# A nanobody against a DUF4412 domain-containing protein

The target is a DUF4412 domain-containing protein from Ignavibacteria, and the sequence used may be just one domain of it.

Target sequence: MFNKIKYLIIISMLILIPSSNLCSQTNFEGKVVFQVKNENETNQITYFIKGDKFRIEPQTADKPGGKGVLVYDRKNKMMTMFITERKMYMERPLDLNDKTDTVKKEKTEPYFKITGKTKKIHGYTCENLVFENKGKKGEAWMTKEIGGFLFFRNPRQKPSSDADWKSAIIAENYFPMVISEITDDGKPNVMFEVLELKVENLSNSLFEPPAGYQKFDMSKMMNIGK

The site spans a face of strands, including target I45, I56, L70, M81 and R92, the loop from F152 to R156, and a methionine-rich helix from M218 to N223. The binder is a 126-residue nanobody (VHH) with three binding loops, CDR1 to CDR3.

Starting sequence: QVQLQESGGGLVAAGGSLRLSCAASGNISSIIVRGWYRQAPGKERELVASISSDGGRDYADSVKGRFTISRDNAKNTVYLAMASLKPEDTAVYYCAALVFGLGDILQSGRPFKRYWGQGTQVTVSS

Modelled complex:
């Protein structure tokens, strides 16, 4: 009979607003170091992530970031390569979501299964996925709390049903923490692992040509890049 | 992946002209430079001409003023117009493309990859 009932309903509705889900997807700024293993070698790669800009530093035998630092601007669809040994850079448009690949628009049966298991890795809540890769079982721990992982992938290449955890990364905006194949004796073989993840403020200069770099004449590129 | 298909080679008399064509298919938007190489018998393959995606052109000194590289973006095709041909221009001519930003950086540390056509023979008779 009194206004207290009306206020209780209003308060209950305000408590039910799921606003906590709004801040986890796209606000990561910082450094990610990860390791990728294949049959013949293990490679360490560093991403620096700020908004829509990604700096990619592949490791070489000589030094980290040598011979091919890349910056991708997802908003402007622009790739920049820094040629560190020459103190030069080049820019080109690059659209990683080329429209000519229409396979993505028609959802098919998922090639992976979300198990419902969760755990924290590097302070982020990760979901467990199982998949099959070339006839072998695989397992991944992936988070939605960082935003999508940037793969340099030909968008016209059709996904393989045997290795479709990459489709989960791309389509579902997952960020991978650990990806493993399960060997015949039941032991995990880690193929991808985030080694370091550090939240930090990044200078805009990391995503721009360094001081003293000159724009490279692209017509001369045929003579470099062995 | 990029595929390159050459055409237009053949036999031509000295002083004559010939036009080579190279059609590209596949991931064309990732190509940054296209060009022509040639390899004469017993010699190393050498760059003849190149054209970048922004329109810059470069030529070997031995062909400047005689050869012109051009492109037709609607057909995804580059051309090598060869004029004032000499017997020394006799070679297998290869189309090439340099592709930037494919996943090679994550596996090899190299931000680009070079693709080749099968080659087309040009023979200049004396």

Numbering runs sequentially along each chain rather than by an antibody scheme. Every structure and binding verdict here comes from computation, not experiment. Each candidate is made from the best design so far, and all swaps are in the binder.

## CDR1, CDR2 and the CDR3 glycines

Q: How should a candidate with I to V at position 32 and S to A at position 52 rank against the starting design?

A: Level with it in predicted binding, so the start stays. Binder I32 in CDR1 rests on target M221, and binder S52 in CDR2 on target M218 and S219. Valine drops a carbon and alanine a hydroxyl, but the candidate's pose is too uncertain to trace the effects.

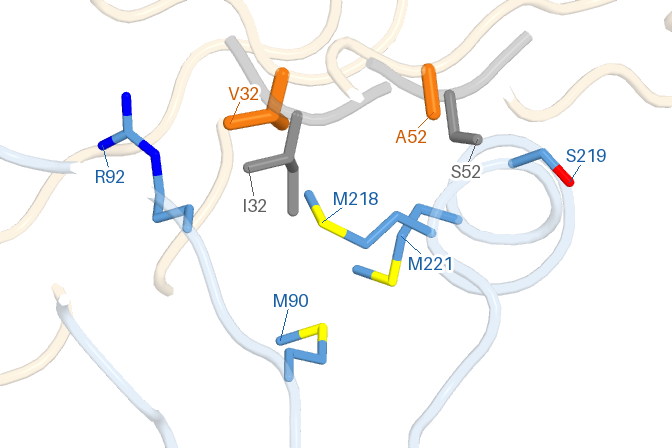
I to V at position 32 and S to A at position 52 near target R92, M218, S219 and M221, with old side chains gray, new ones orange and target residues blue. Only one of the repeated predictions is pictured each time, with dashes for its possible hydrogen bonds; the text goes by what most predictions agree on, which may be fewer bonds.

Q: Determine whether binding rises after G to R at position 103 and G to A at position 109.

A: No, predicted binding stays flat. These CDR3 glycines only graze target F152 and P58, respectively. The arginine merely brushes target N154 and Q157, while the alanine's methyl meets target T60, too little to earn the pair a place.

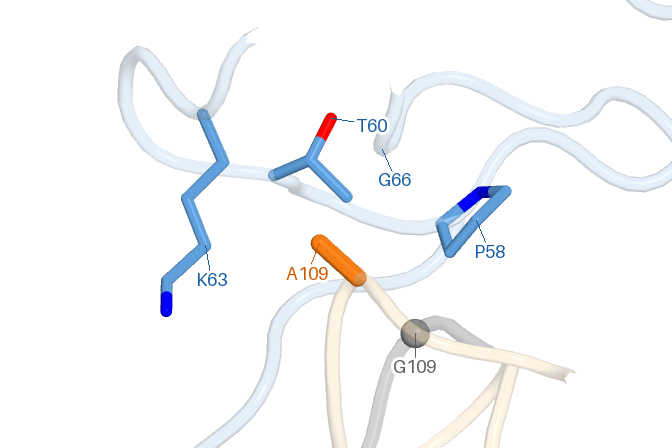
G to A at position 109, with target P58, T60, K63 and G66.

Q: Could you say whether the binder attaches better after G to L at position 101 and G to N at position 103?

A: No, it is predicted to attach about as before. Neither new CDR3 side chain finds a lasting partner. Binder N27 gains contact with target R156 while binder F100 leaves target M79, and the swaps are dropped.

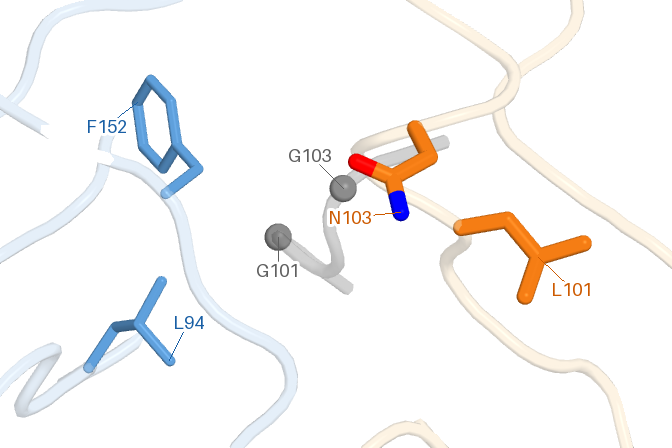
G to L at position 101 and G to N at position 103, with target L94 and F152.

Q: Where should S to A at position 30 with S to P at position 53 rank?

A: Below the starting design in predicted binding. Binder S30 in CDR1 lightly touches target R92, and binder S53 in CDR2 skims target M218. Proline may constrain CDR2 unfavorably, but with no reliable pose, these faint contacts do not explain the loss.

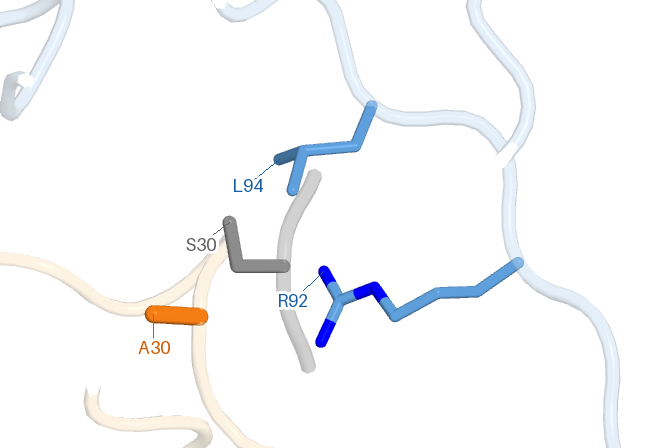
S to A at position 30, with target R92 and L94.

Q: Does binding rise after S to G at position 52 and F to L at position 112?

A: No, it stays flat in the model. Glycine keeps only a faint touch on target M218 and S219, and the smaller CDR3 leucine holds target M81 and M221 but gives up I224 and G225. Binder V33 now reaches target M218 and S219, perhaps compensating, though binder D54 nears the like-charged target D217. Neither swap is kept.

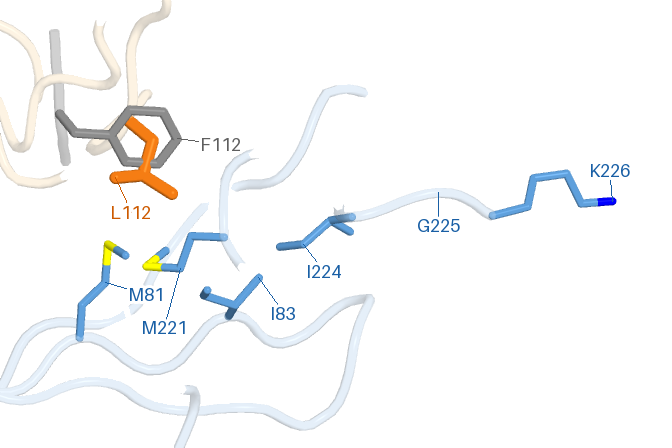
F to L at position 112, with target M81, M221, I224 and G225.

Q: Does the binder attach better after N to Q at position 27 and G to V at position 101?

A: No, the prediction is much as before, so the start stands. Binder N27 in CDR1 only skims target N154, and binder G101 has no stable partner. There may be little to lose here, although the new pose is unresolved.

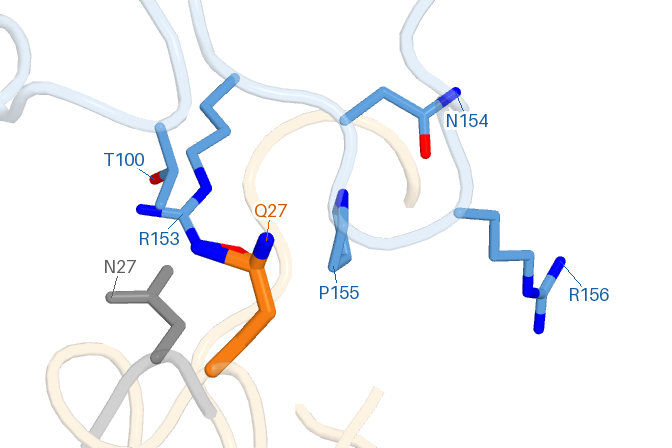
N to Q at position 27, with the target loop from R153 to R156.

## The methionine-rich helix

Q: How should G to S at position 26 with S to N at position 52 rank?

A: Below the starting design in computed binding. Binder G26 makes no persistent contact, whereas binder S52 lies against target M218 and S219. Since alanine and glycine are tolerated at 52, asparagine may be too bulky. The pose is uncertain, however, and losing the CDR1 glycine could also matter.

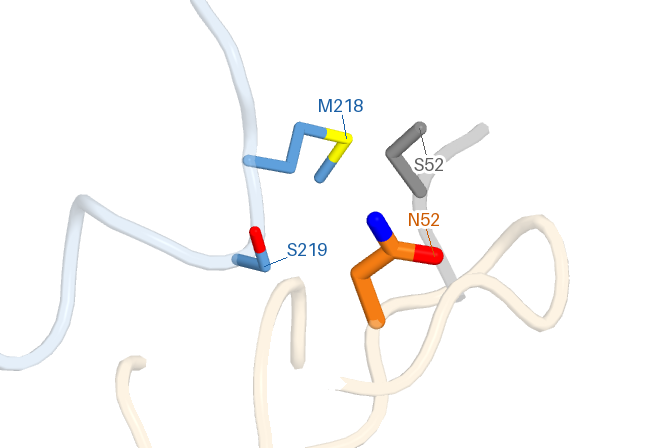
S to N at position 52, with target M218 and S219.

Q: Determine whether binding rises after I to K at position 32 and S to N at position 50.

A: No, it is predicted to fall. Lysine puts a positive charge where binder I32 meets target M221, near the positive target R92. Asparagine replaces a CDR2 serine that hydrogen-bonds to the backbone of target S219. Either could hurt, and no dependable pose shows which.

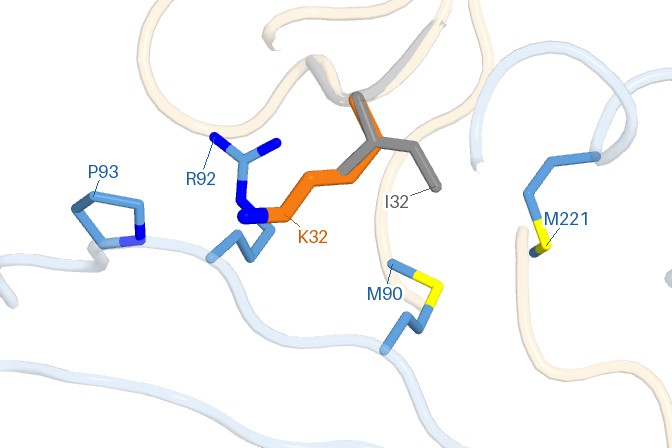
I to K at position 32, laid onto the earlier design's pose, with target M90, R92, P93 and M221.

Q: Could you say whether the binder attaches better after D to G at position 54 and L to G at position 98?

A: No, it is expected to attach less well. Binder D54 in CDR2 hardly reaches target M218, but binder L98 in CDR3 sits against target M221 and M222. Removing that hydrophobic support is a plausible cause, though the swaps come together and the pose is unclear.

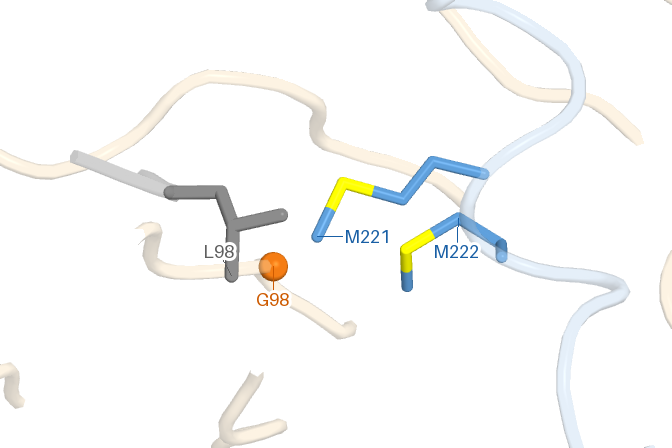
L to G at position 98, with target M221 and M222.

## The strand face and target R92

Q: Where should I to V at position 31 with L to F at position 106 rank?

A: Level with the starting design in predicted binding, so it is not adopted. CDR1 position 31 has no regular contact either way. The CDR3 phenylalanine keeps leucine's contact with target I45 and adds target F152. Its backbone hydrogen-bonds to target N43, but binder Q107 loses such a bond, making this largely an exchange.

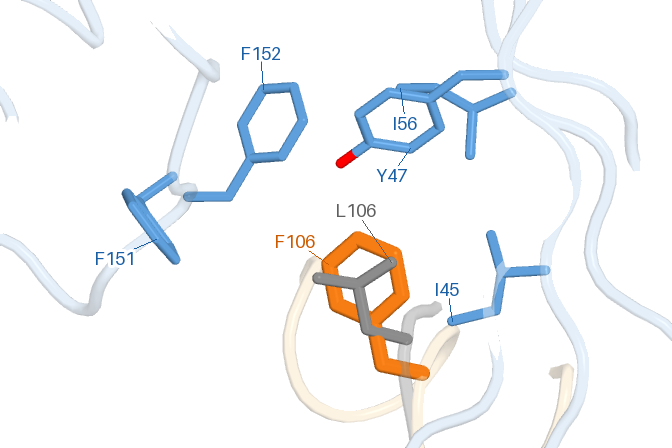
L to F at position 106, with target I45, Y47, I56 and F152.

Q: Does binding rise after S to D at position 53 and P to F at position 111?

A: Yes, predicted binding rises, and this becomes the best design so far. Where serine skims target M218, aspartate forms a salt bridge with target R92. In CDR3, proline covers target G68 and M81, and phenylalanine extends that to K67, V69 and L70. A flat ring probably suits the open surface over a glycine, though either swap may contribute.

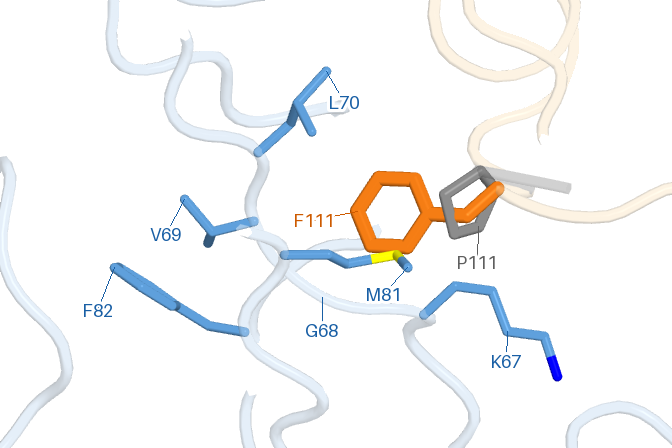
P to F at position 111, with target K67 to L70, M81 and F82.

Q: Does the binder attach better after I to L at position 32 and D to S at position 53?

A: No, it is modelled to attach about as before, and binder I32 and D53 stay. Isoleucine now lies on target R92, while leucine reaches both R92 and M221. Serine gives up the salt bridge, so either that bridge adds little or the leucine makes up for it.

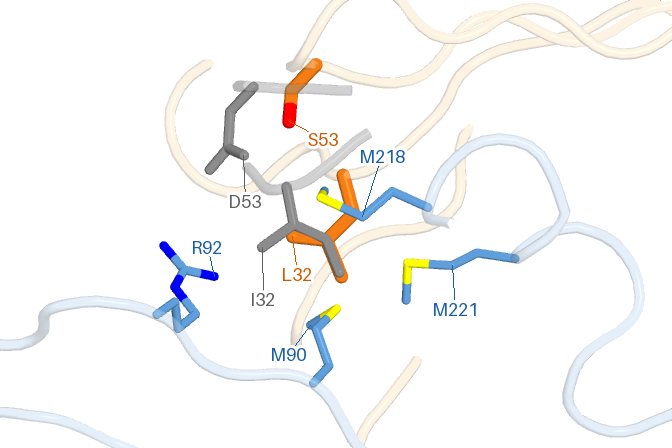
I to L at position 32 and D to S at position 53, with target M90, R92, M218 and M221.

Q: How should D to N at position 58 with I to F at position 105 rank against the best design so far?

A: Far above it in predicted binding, and both swaps carry forward. In CDR2, asparagine loses aspartate's salt bridge with target K220 but lies against S219 and K220. In CDR3, isoleucine only grazes target I56, P58 and L70, whereas phenylalanine settles onto them and onto G68 and V69.

Binder Q107 and G109 gain hydrogen bonds to target E41 and G68, respectively, and binder F111 reaches target I83, while binder F100 leaves target L70. Better filling of this hydrophobic patch likely helps, but neither swap is tested alone.

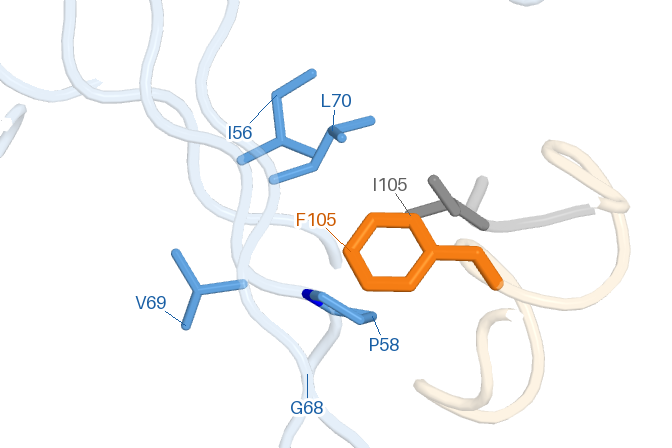
I to F at position 105, with target I56, P58, G68, V69 and L70.

Q: Determine whether binding rises after S to L at position 30 and S to R at position 50.

A: No, computed binding falls, and both serines stay. Binder S30 by now hydrogen-bonds to target N154, which leucine's side chain cannot do. Arginine bonds to the backbone of target M218 and S219 and touches M222, but the pose shifts. Despite new contacts on the strands, binder V33 and Y37 stop packing against target M222, and binder S52 leaves target S219. The long arginine may be displacing the helix from its seat.

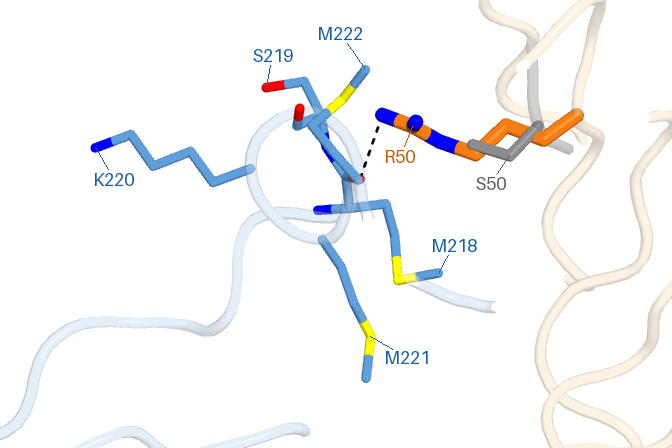
S to R at position 50, with the target helix from M218 to M222.

Q: Could you say whether the binder attaches better after I to A at position 32 and D to F at position 53?

A: Yes, it is predicted to attach better, making this the best design so far. Alanine largely withdraws from target R92 and M218, while phenylalanine trades the salt bridge for packing on those two and P93. The backbones of binder S29 and I31 gain hydrogen bonds to target R92. Binder F111 picks up target F82 as binder F100 leaves target M81. Arginine's flat side chain can pair well with a ring, and the smaller alanine may make room, so the swaps may cooperate.

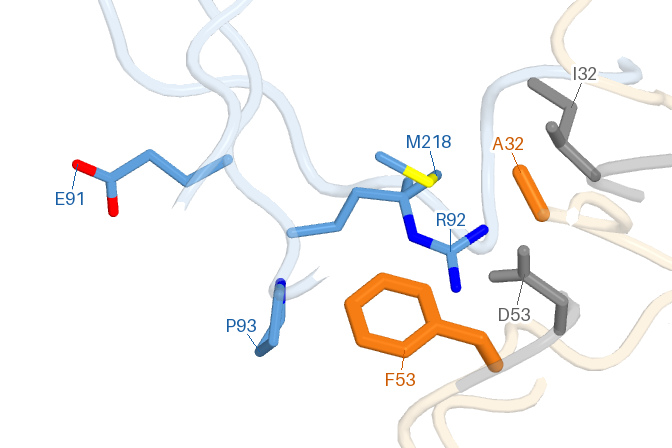
D to F at position 53 and I to A at position 32, with target E91, R92, P93 and M218.

## CDR3 positions 105 to 107

Q: Where should L to V at position 106 with Q to K at position 107 rank?

A: Below the best design so far in predicted binding. Valine keeps target I45 and adds N43, and lysine turns glutamine's now faint contact with target E41 into a salt bridge. Yet binder S29 and I31 lose their backbone bonds to target R92, which may outweigh the local gains.

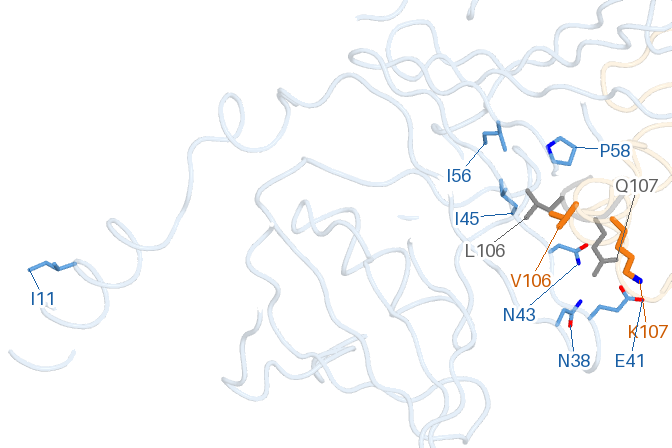
L to V at position 106 and Q to K at position 107, with target E41, N43 and I45.

Q: Does binding rise after F to W at position 105 and Q to L at position 107?

A: No, it falls in the model. Tryptophan retains phenylalanine's contacts except target G68, and leucine, like glutamine, only brushes the target. Binder F100 and D104 pick up target M81 and P155, but binder F111 loses target V69, L70 and F82. The larger ring may crowd this neighbor, although the leucine could share the blame.

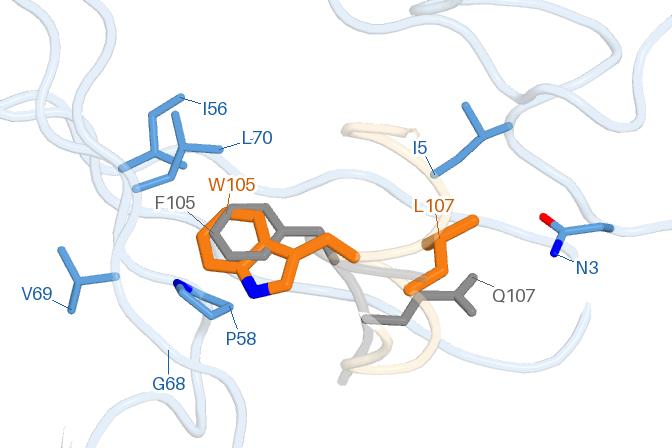
F to W at position 105 and Q to L at position 107, with target I56, P58, G68, V69 and L70.

## The whole complex

The overall best design carries I to A at position 32, S to F at position 53, D to N at position 58, I to F at position 105 and P to F at position 111. It is predicted to bind far better than the start, with moderate confidence in the modelled interface.

Final sequence: QVQLQESGGGLVAAGGSLRLSCAASGNISSIAVRGWYRQAPGKERELVASISFDGGRNYADSVKGRFTISRDNAKNTVYLAMASLKPEDTAVYYCAALVFGLGDFLQSGRFFKRYWGQGTQVTVSS

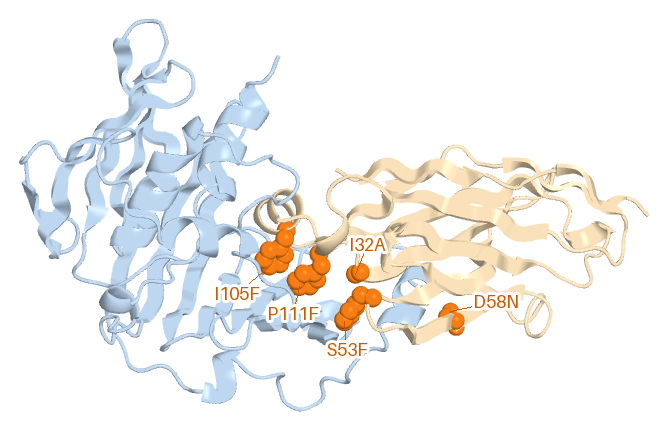
The final complex, with the target pale blue, the binder pale orange and side chains that differ from the start as orange spheres.

## What this target wants

On the strand face, the predictions favor phenylalanines at binder positions 105 and 111, covering target I56, P58, G68 to L70 and M81. Hydrophobic binder F100, L106 and F112 extend the coverage. At target R92, they favor an aromatic at binder 53 paired with a small residue at 32, alongside hydrogen bonds from the CDR1 backbone.

At the helix, they favor keeping binder V33, Y37, L47 and L98 around target M222, serine at binder 50 and a small side chain at 52. Salt bridges appear optional: the neutral binder N58 and F53 each replace one in an improved design.

The predictions disfavor candidates with larger residues at binder 50, asparagine at 52, lysine at 32, proline at 53, glycine at 98 or tryptophan at 105, and those replacing binder S30 or Q107. All these swaps come in pairs, so each warning is tentative.